# Mutating a minibinder against a UspA domain-containing protein

The target is a UspA domain-containing protein: MYGAILVPTDGSDSSTAAVEQAVAIAEGDAATVHFLHVIDVSTEMSAGASGSIAPQLTETLEDEAESALDEATSRAERAGVSHERVTREGDPHEVIAEYTAENGIDIVVMGASGQSGVKERLLGSTTDRVVRSVDTSVLIARP

The starting minibinder is: MRIRIIFTAYEGYEYLMKRIYNELKLKLPQYRIIKLRDQVIVYIEAKNKDEAFDFINEVLEVYEGLGIPDEAVKNIKIIVPP

Folding the sequences together gives this model.
Amino acid sequence: MYGAILVPTDGSDSSTAAVEQAVAIAEGDAATVHFLHVIDVSTEMSAGASGSIAPQLTETLEDEAESALDEATSRAERAGVSHERVTREGDPHEVIAEYTAENGIDIVVMGASGQSGVKERLLGSTTDRVVRSVDTSVLIARP
Amino acid sequence: MRIRIIFTAYEGYEYLMKRIYNELKLKLPQYRIIKLRDQVIVYIEAKNKDEAFDFINEVLEVYEGLGIPDEAVKNIKIIVPP
Repeated sequence: MYGAILVPTDGSDSSTAAVEQAVAIAEGDAATVHFLHVIDVSTEMSAGASGSIAPQLTETLEDEAESALDEATSRAERAGVSHERVTREGDPHEVIAEYTAENGIDIVVMGASGQSGVKERLLGSTTDRVVRSVDTSVLIARP
Repeated sequence: MRIRIIFTAYEGYEYLMKRIYNELKLKLPQYRIIKLRDQVIVYIEAKNKDEAFDFINEVLEVYEGLGIPDEAVKNIKIIVPP
């Protein structure tokens, strides 16, 4: 029985599959689903003179985070499932591992791949790193 | 550690579970594979999470090679223990 479920959420098809699985689990267990979007500023920084993120890119990243979280939370709302929406900045697998430890997460439910679209294997590098970093079970959803 | 990969058919597509089962048994006989009416479950034993990830990809590659339509099989569940 799970009380707290973490779903890293980026709006991809894999992420959507993970949201579906997490909501289904939470309905059965009366669990709270934490939808977490991680803004990976280290890979999104524009090469400006100062190394800062261009304002237009920052706005785009925030819009994408909101869009992904809106869809995920709408699904939880329709199912009557308790949920929290969370945005963090940093390295995705480090943020996910830190959040998992700090918030008493019982299981991580995540997609097989992210939005990057570069596919050398059927499971993405972030998913690989999360599986190696967390001390919980990981349910990987693959459409 | 023991990983589970679960393929579940949508209603009306249960007949495809035998195709999935047979192909996985043929190409990956080292894994324990169970066929149920609407599911195929693959059990993977791995020494560590590095090995687990490679073995999971191996199973998924065989499945992808079958060309099963998206509407036939629900989202694949892969459960990795701590």

All structures here are computed, and every effect on binding is a judgment drawn from a predicted interface, not a measurement.

Candidate 1. K77→I, in the binder's fourth strand, has a strongly positive predicted effect. Lysine rests against the target's Q21, while isoleucine keeps that contact and also reaches L139 and A141. A branched, nonpolar side chain probably suits this hydrophobic stretch of target strand better than a charged one. This becomes the best design so far.

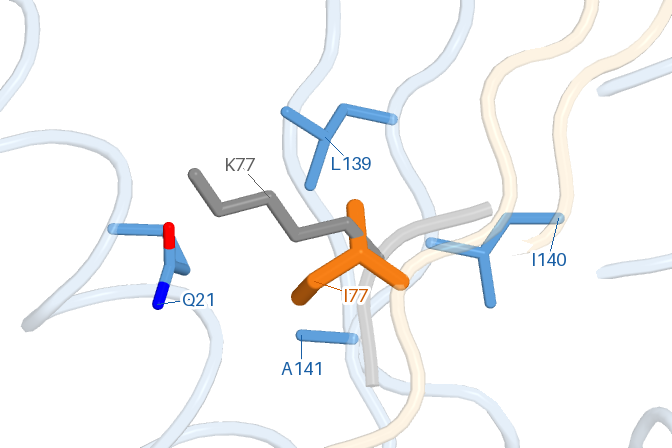
K77→I, with the old side chain in gray, the new one in orange, and target residues Q21, L139, I140 and A141 in blue. The close-ups each come from a single predicted structure, whose polar contacts are dashed; only those that persist from model to model count as bonds in the text.

Candidate 2. F53→E in the binder's second helix and I76→E in its fourth strand are together expected to hurt badly. F53 lies against the target's L123, D128 and V131, and I76 pairs backbones with its R142. With the glutamates, the binder docks differently: E53 moves to the target's R121, L122 and L123, and E76 loses the pairing. The added charge may be hard to bury, but neither mutation can be blamed alone. Both are dropped.

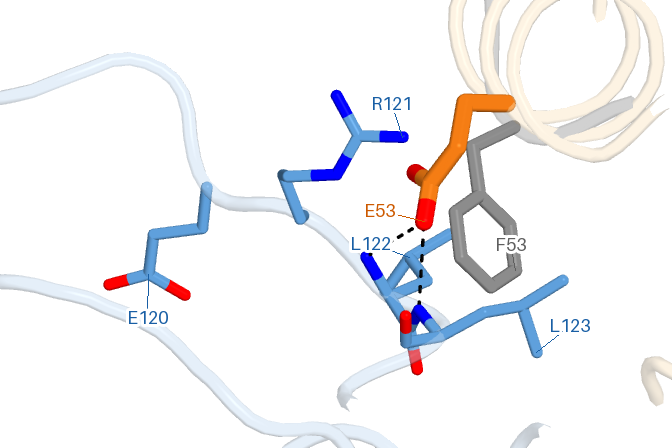
F53→E near target residues E120, R121, L122 and L123, with the old binder laid onto the new pose.

Candidate 3. For L60→R and E64→F, both in the second helix, the predicted effect is strongly negative. L60 only grazes the target's L122, whereas arginine reaches its E120 and R121 and sits near the positive R142. Phenylalanine touches the target's R121 and R142 but cannot replace the salt bridge from E64 to R142. Together, the changes seem to trade attraction for repulsion.

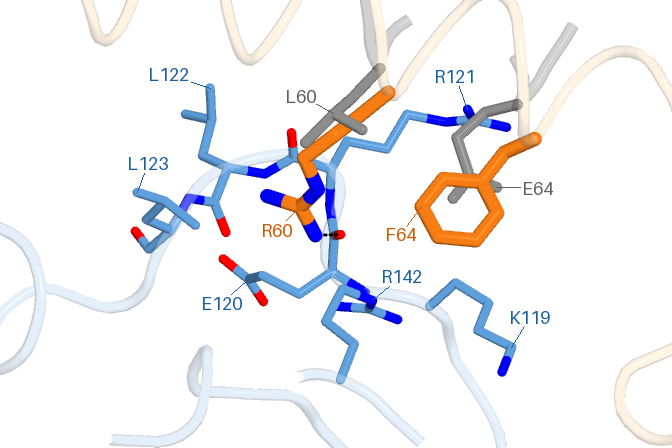
L60→R and E64→F near target residues E120, R121, L122 and R142.

Candidate 4. I78→Y, in the fourth strand, is expected to hurt a great deal. Tyrosine keeps the backbone hydrogen bond to the target's I140 and adds packing against its L122, I140 and R142. These contacts do not explain the loss.

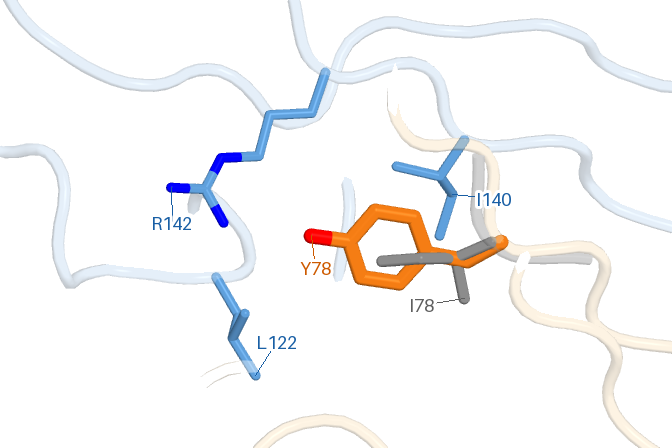
I78→Y near target residues L122, I140 and R142.

Candidate 5. On the same strand, I76→Y has a negative predicted effect. Isoleucine pairs with the backbone of the target's R142, but tyrosine lies on L139 as the binder shifts. The binder's I77 now pairs with the target's I140 and gives up its packing on Q21, L139 and A141, which may account for the cost.

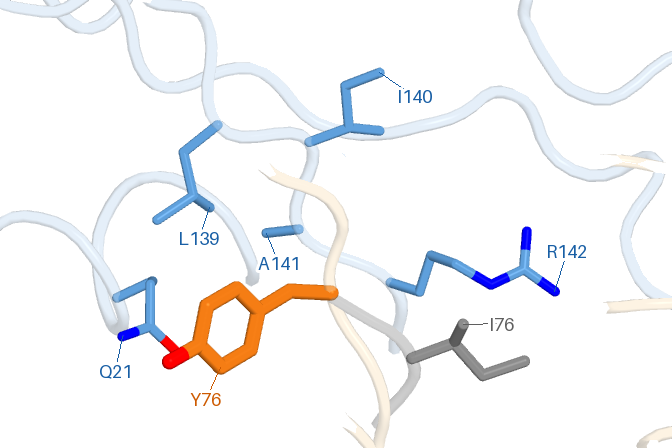
I76→Y near target residues Q21, L139, I140, A141 and R142.

Candidate 6. N57→Y, in the second helix, is expected to help. Asparagine touches only the target's L122, while tyrosine covers L122 and L123 and hydrogen-bonds to the L123 backbone. An aromatic ring with a polar tip seems well matched to a loop offering both leucines and accessible backbone. Y57 joins I77 in the best design so far.

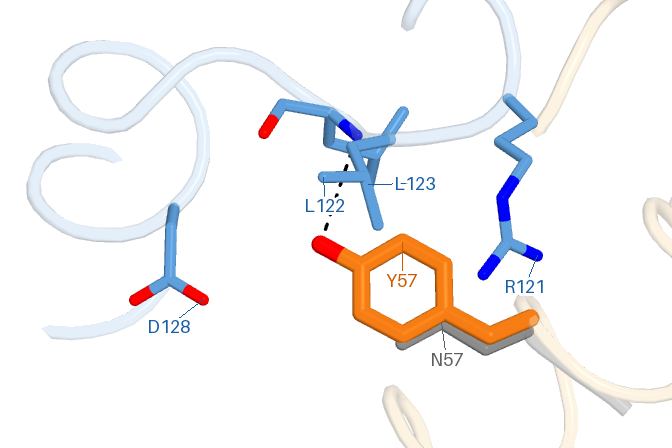
N57→Y near target residues R121, L122, L123 and D128.

Candidate 7. With P82→H, at the binder's tail, the predicted effect is negative. Proline sits against the target's D135, T136 and S137, whereas histidine finds no lasting partner and the binder shifts. The compact, rigid proline may help seat this end of the chain.

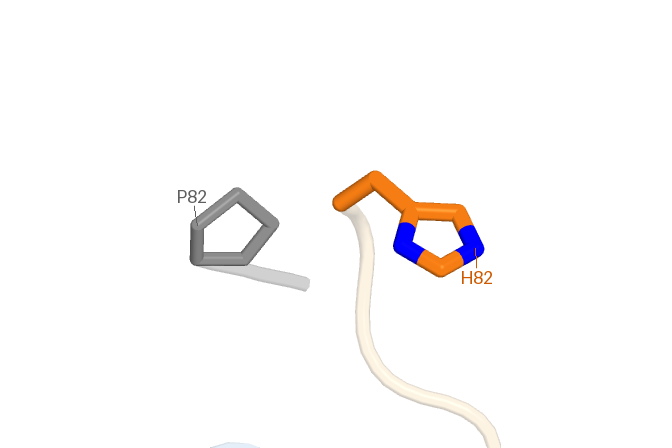
P82→H, with the old binder laid onto the new pose and no target residue close enough to draw.

Candidate 8. F53→L in the second helix and N75→W in the fourth strand have a positive predicted effect as a pair. Leucine keeps phenylalanine's contacts with the target's V131 and R132 but lets go of L123 and D128. Where asparagine only brushes the target, tryptophan lies against its A112 and R142 and pairs with the R142 backbone. The strand pairing slides by one residue, and the binder's K49 gains a salt bridge to the target's D135. The credit cannot be divided, and both mutations enter the best design so far.

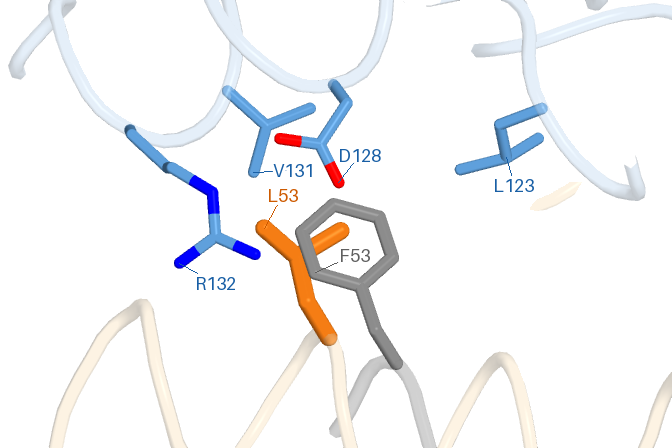
F53→L near target residues L123, D128, V131 and R132.

Candidate 9. L53→P, at the same helix position, is expected to hurt. Proline still touches the target's V131 and R132 and adds D128, while the salt bridge to R132 passes from the binder's D50 to its D54. The likelier problem is the helix itself, since proline lacks the backbone hydrogen that helical bonding needs.

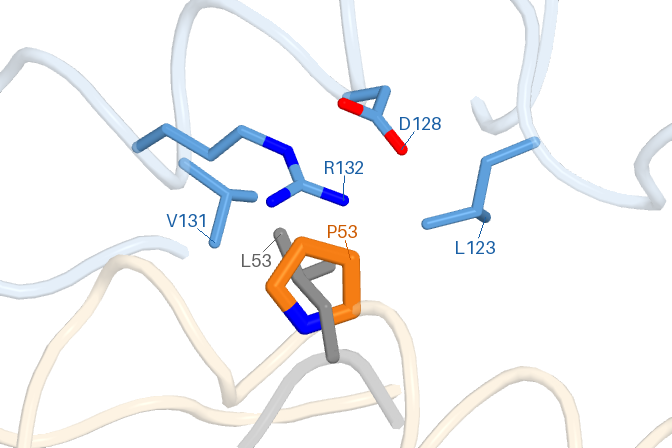
L53→P near target residues L123, D128, V131 and R132.

Candidate 10. I76→E, this time alone, leaves predicted binding about the same. In the shifted strand, I76 lies against the target's Q21, L139 and A141. Glutamate exchanges that packing for a hydrogen bond to Q21, perhaps an even trade, and is not kept. Because the pairing has moved, this does not settle its role in candidate 2.

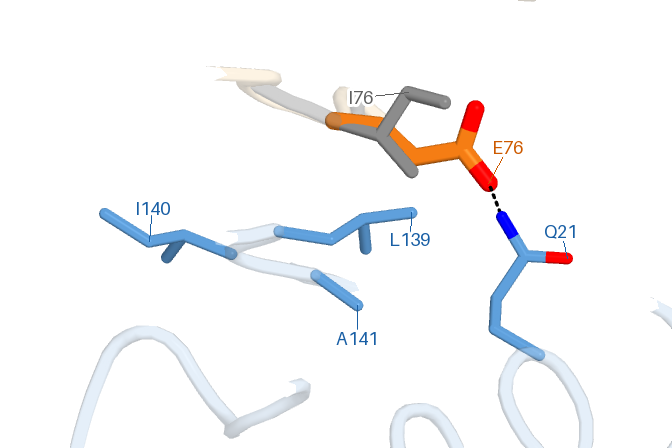
I76→E near target residues Q21, L139, I140 and A141.

Candidate 11. For V73→A, early in the fourth strand, the predicted effect is negative. Valine's backbone hydrogen-bonds to the target's R142, while alanine merely skims P143. The binder shifts, and its D70 and K49 lose their salt bridges to the target's R142 and D135, respectively. Valine favors strand geometry and may hold this segment in place.

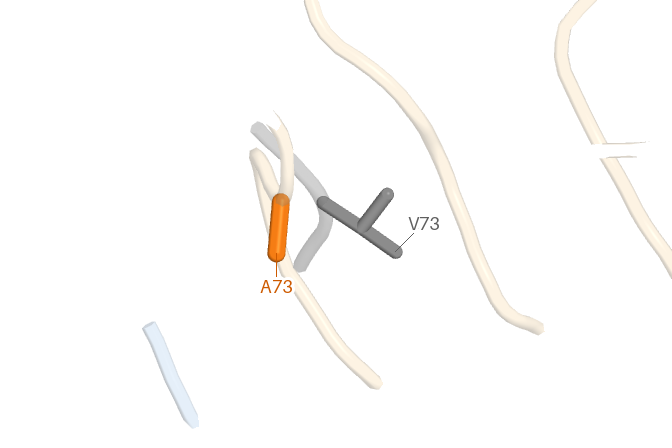
V73→A, with no target residue close enough to draw.

Candidate 12. L60→P, in the second helix, is expected to hurt. Both residues touch the target's L122, but contacts elsewhere disappear, including the hydrogen bond from the binder's Y57 to the target's D128. Proline may distort the helix and disturb its neighbors.

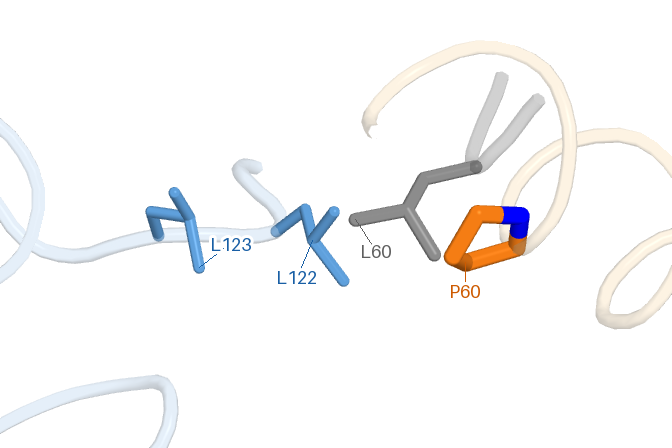
L60→P near target residues L122 and L123.

Candidate 13. L60→I, at the same site, is predicted to be roughly neutral. Isoleucine meets the target's L122 just as leucine does, which supports the idea that proline's trouble lies in the backbone. The binder keeps L60.

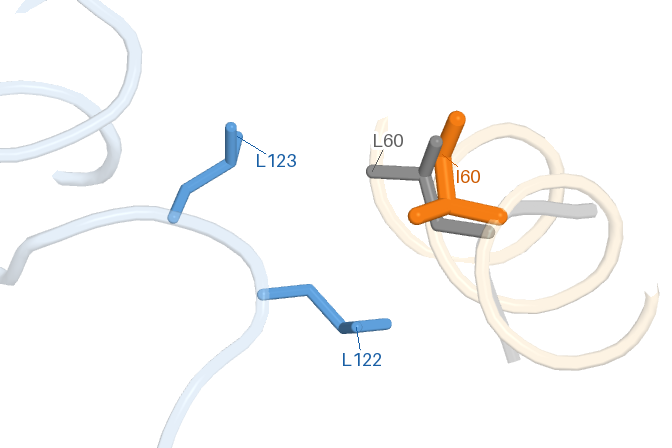
L60→I near target residues L122 and L123.

Candidate 14. I79→H, in the fourth strand, has a strongly negative predicted effect. Backbone pairing with the target's V138 survives, but isoleucine's packing against V131 and V138 is lost. The more polar histidine is probably a poor fit for these valines.

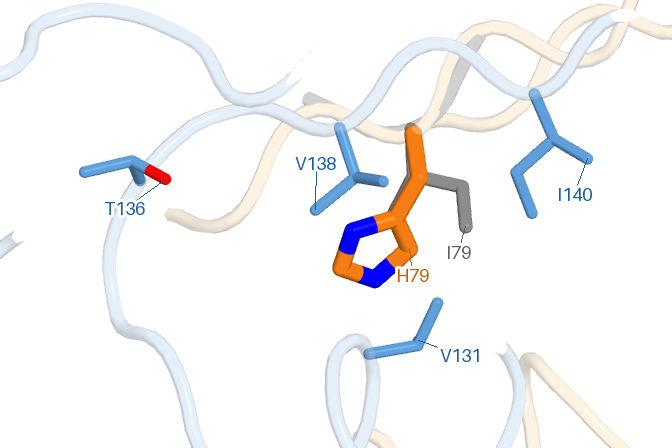
I79→H near target residues V131, T136, V138 and I140.

Candidate 15. V73→M, earlier in that strand, is expected to hurt. Methionine makes no stable target contact, so the backbone hydrogen bond to the target's R142 goes. The binder shifts and loses the same salt bridges as with alanine. That both a smaller and a longer side chain fare worse suggests valine's branched shape matters.

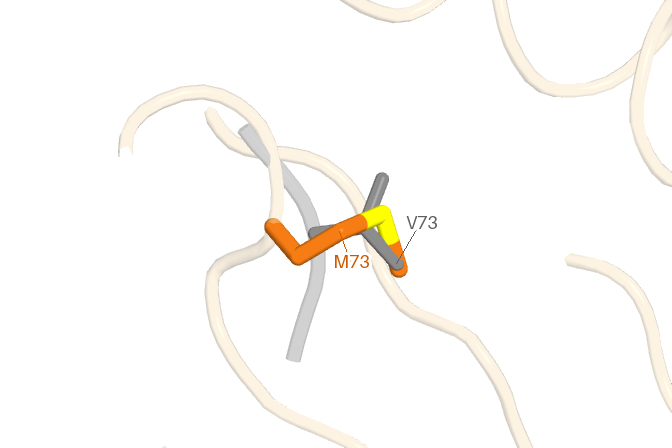
V73→M, with no target residue close enough to draw.

Candidate 16. With K49→F, in the second helix, the predicted effect is negative. Lysine forms a salt bridge with the target's D135 and hydrogen-bonds to the backbone of its R132 and V134. Phenylalanine instead leans on the target's L123, D128, V131 and R132, which apparently does not repay the lost polar bonds.

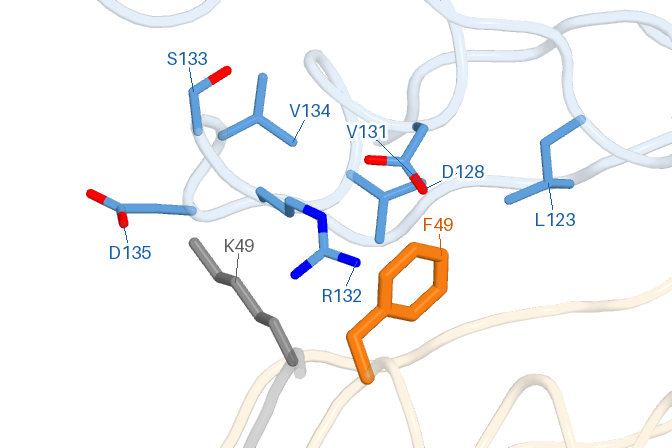
K49→F near target residues L123, D128, V131, R132, V134 and D135.

Candidate 17. L53→E and Y57→W, both in the second helix, are expected to hurt severely. Glutamate gives up leucine's packing on the target's V131 and R132 and sits near the like-charged D128. Tryptophan moves to the target's V118 and K119, abandoning tyrosine's contacts with L122, L123 and D128. Either change could contribute, and neither is kept.

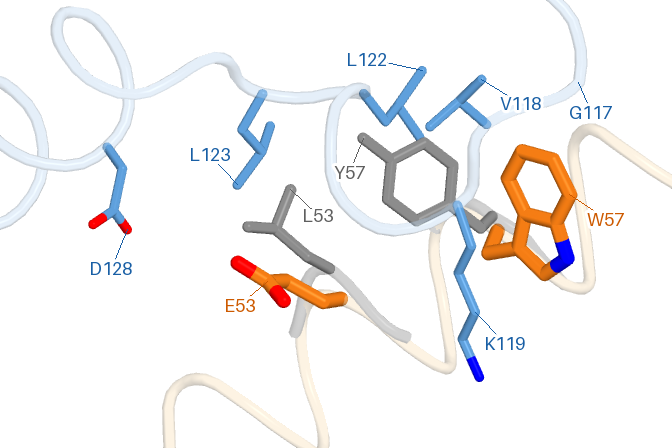
L53→E and Y57→W near target residues V118, K119, L122, L123 and D128, with the old binder laid onto the new pose.

The best design overall is candidate 8, which carries F53→L, N57→Y, N75→W and K77→I. Its interface is modelled with confidence, and it is predicted to bind far better than the start.

Its sequence is: MRIRIIFTAYEGYEYLMKRIYNELKLKLPQYRIIKLRDQVIVYIEAKNKDEALDFIYEVLEVYEGLGIPDEAVKWIIIIVPP

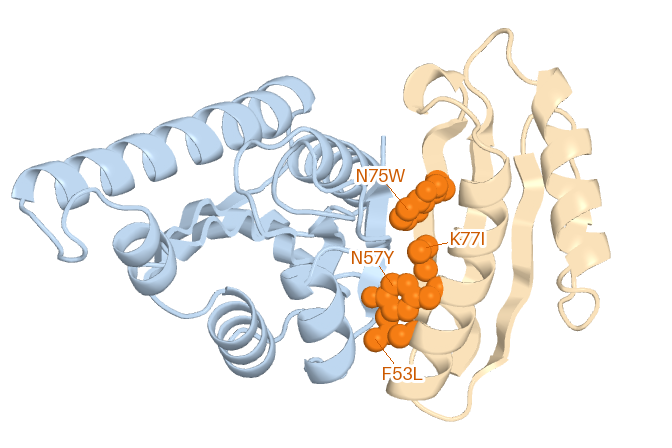
The final complex, with the target in pale blue, the binder in pale orange and the side chains that differ from the start as orange spheres.

Against this target, the predictions favor a binder strand that pairs with the target's own. The binder's W75, I77 and I79 bond to the backbones of the target's R142, I140 and V138, respectively. Branched hydrophobic side chains are preferred at binder positions 73, 77 and 79, while position 76 tolerates glutamate in the final pairing. Tryptophan at 75 is favored in combination with leucine at 53.

Along the binder's helix, the predictions favor lysine at 49 for the target's D135, a nonpolar residue at 53 for its V131 and R132, tyrosine at 57 for its L122, L123 and D128, and leucine or isoleucine at 60 for its L122. The binder's acidic D50 and D70 complement the target's R132 and R142. The predictions argue against proline within the helix, histidine at 79 and, in the earlier pairing, tyrosine at 76 or 78 and histidine at 82. Like charges near the target's D128 or R142 also look unfavorable, though that evidence comes only from paired mutations.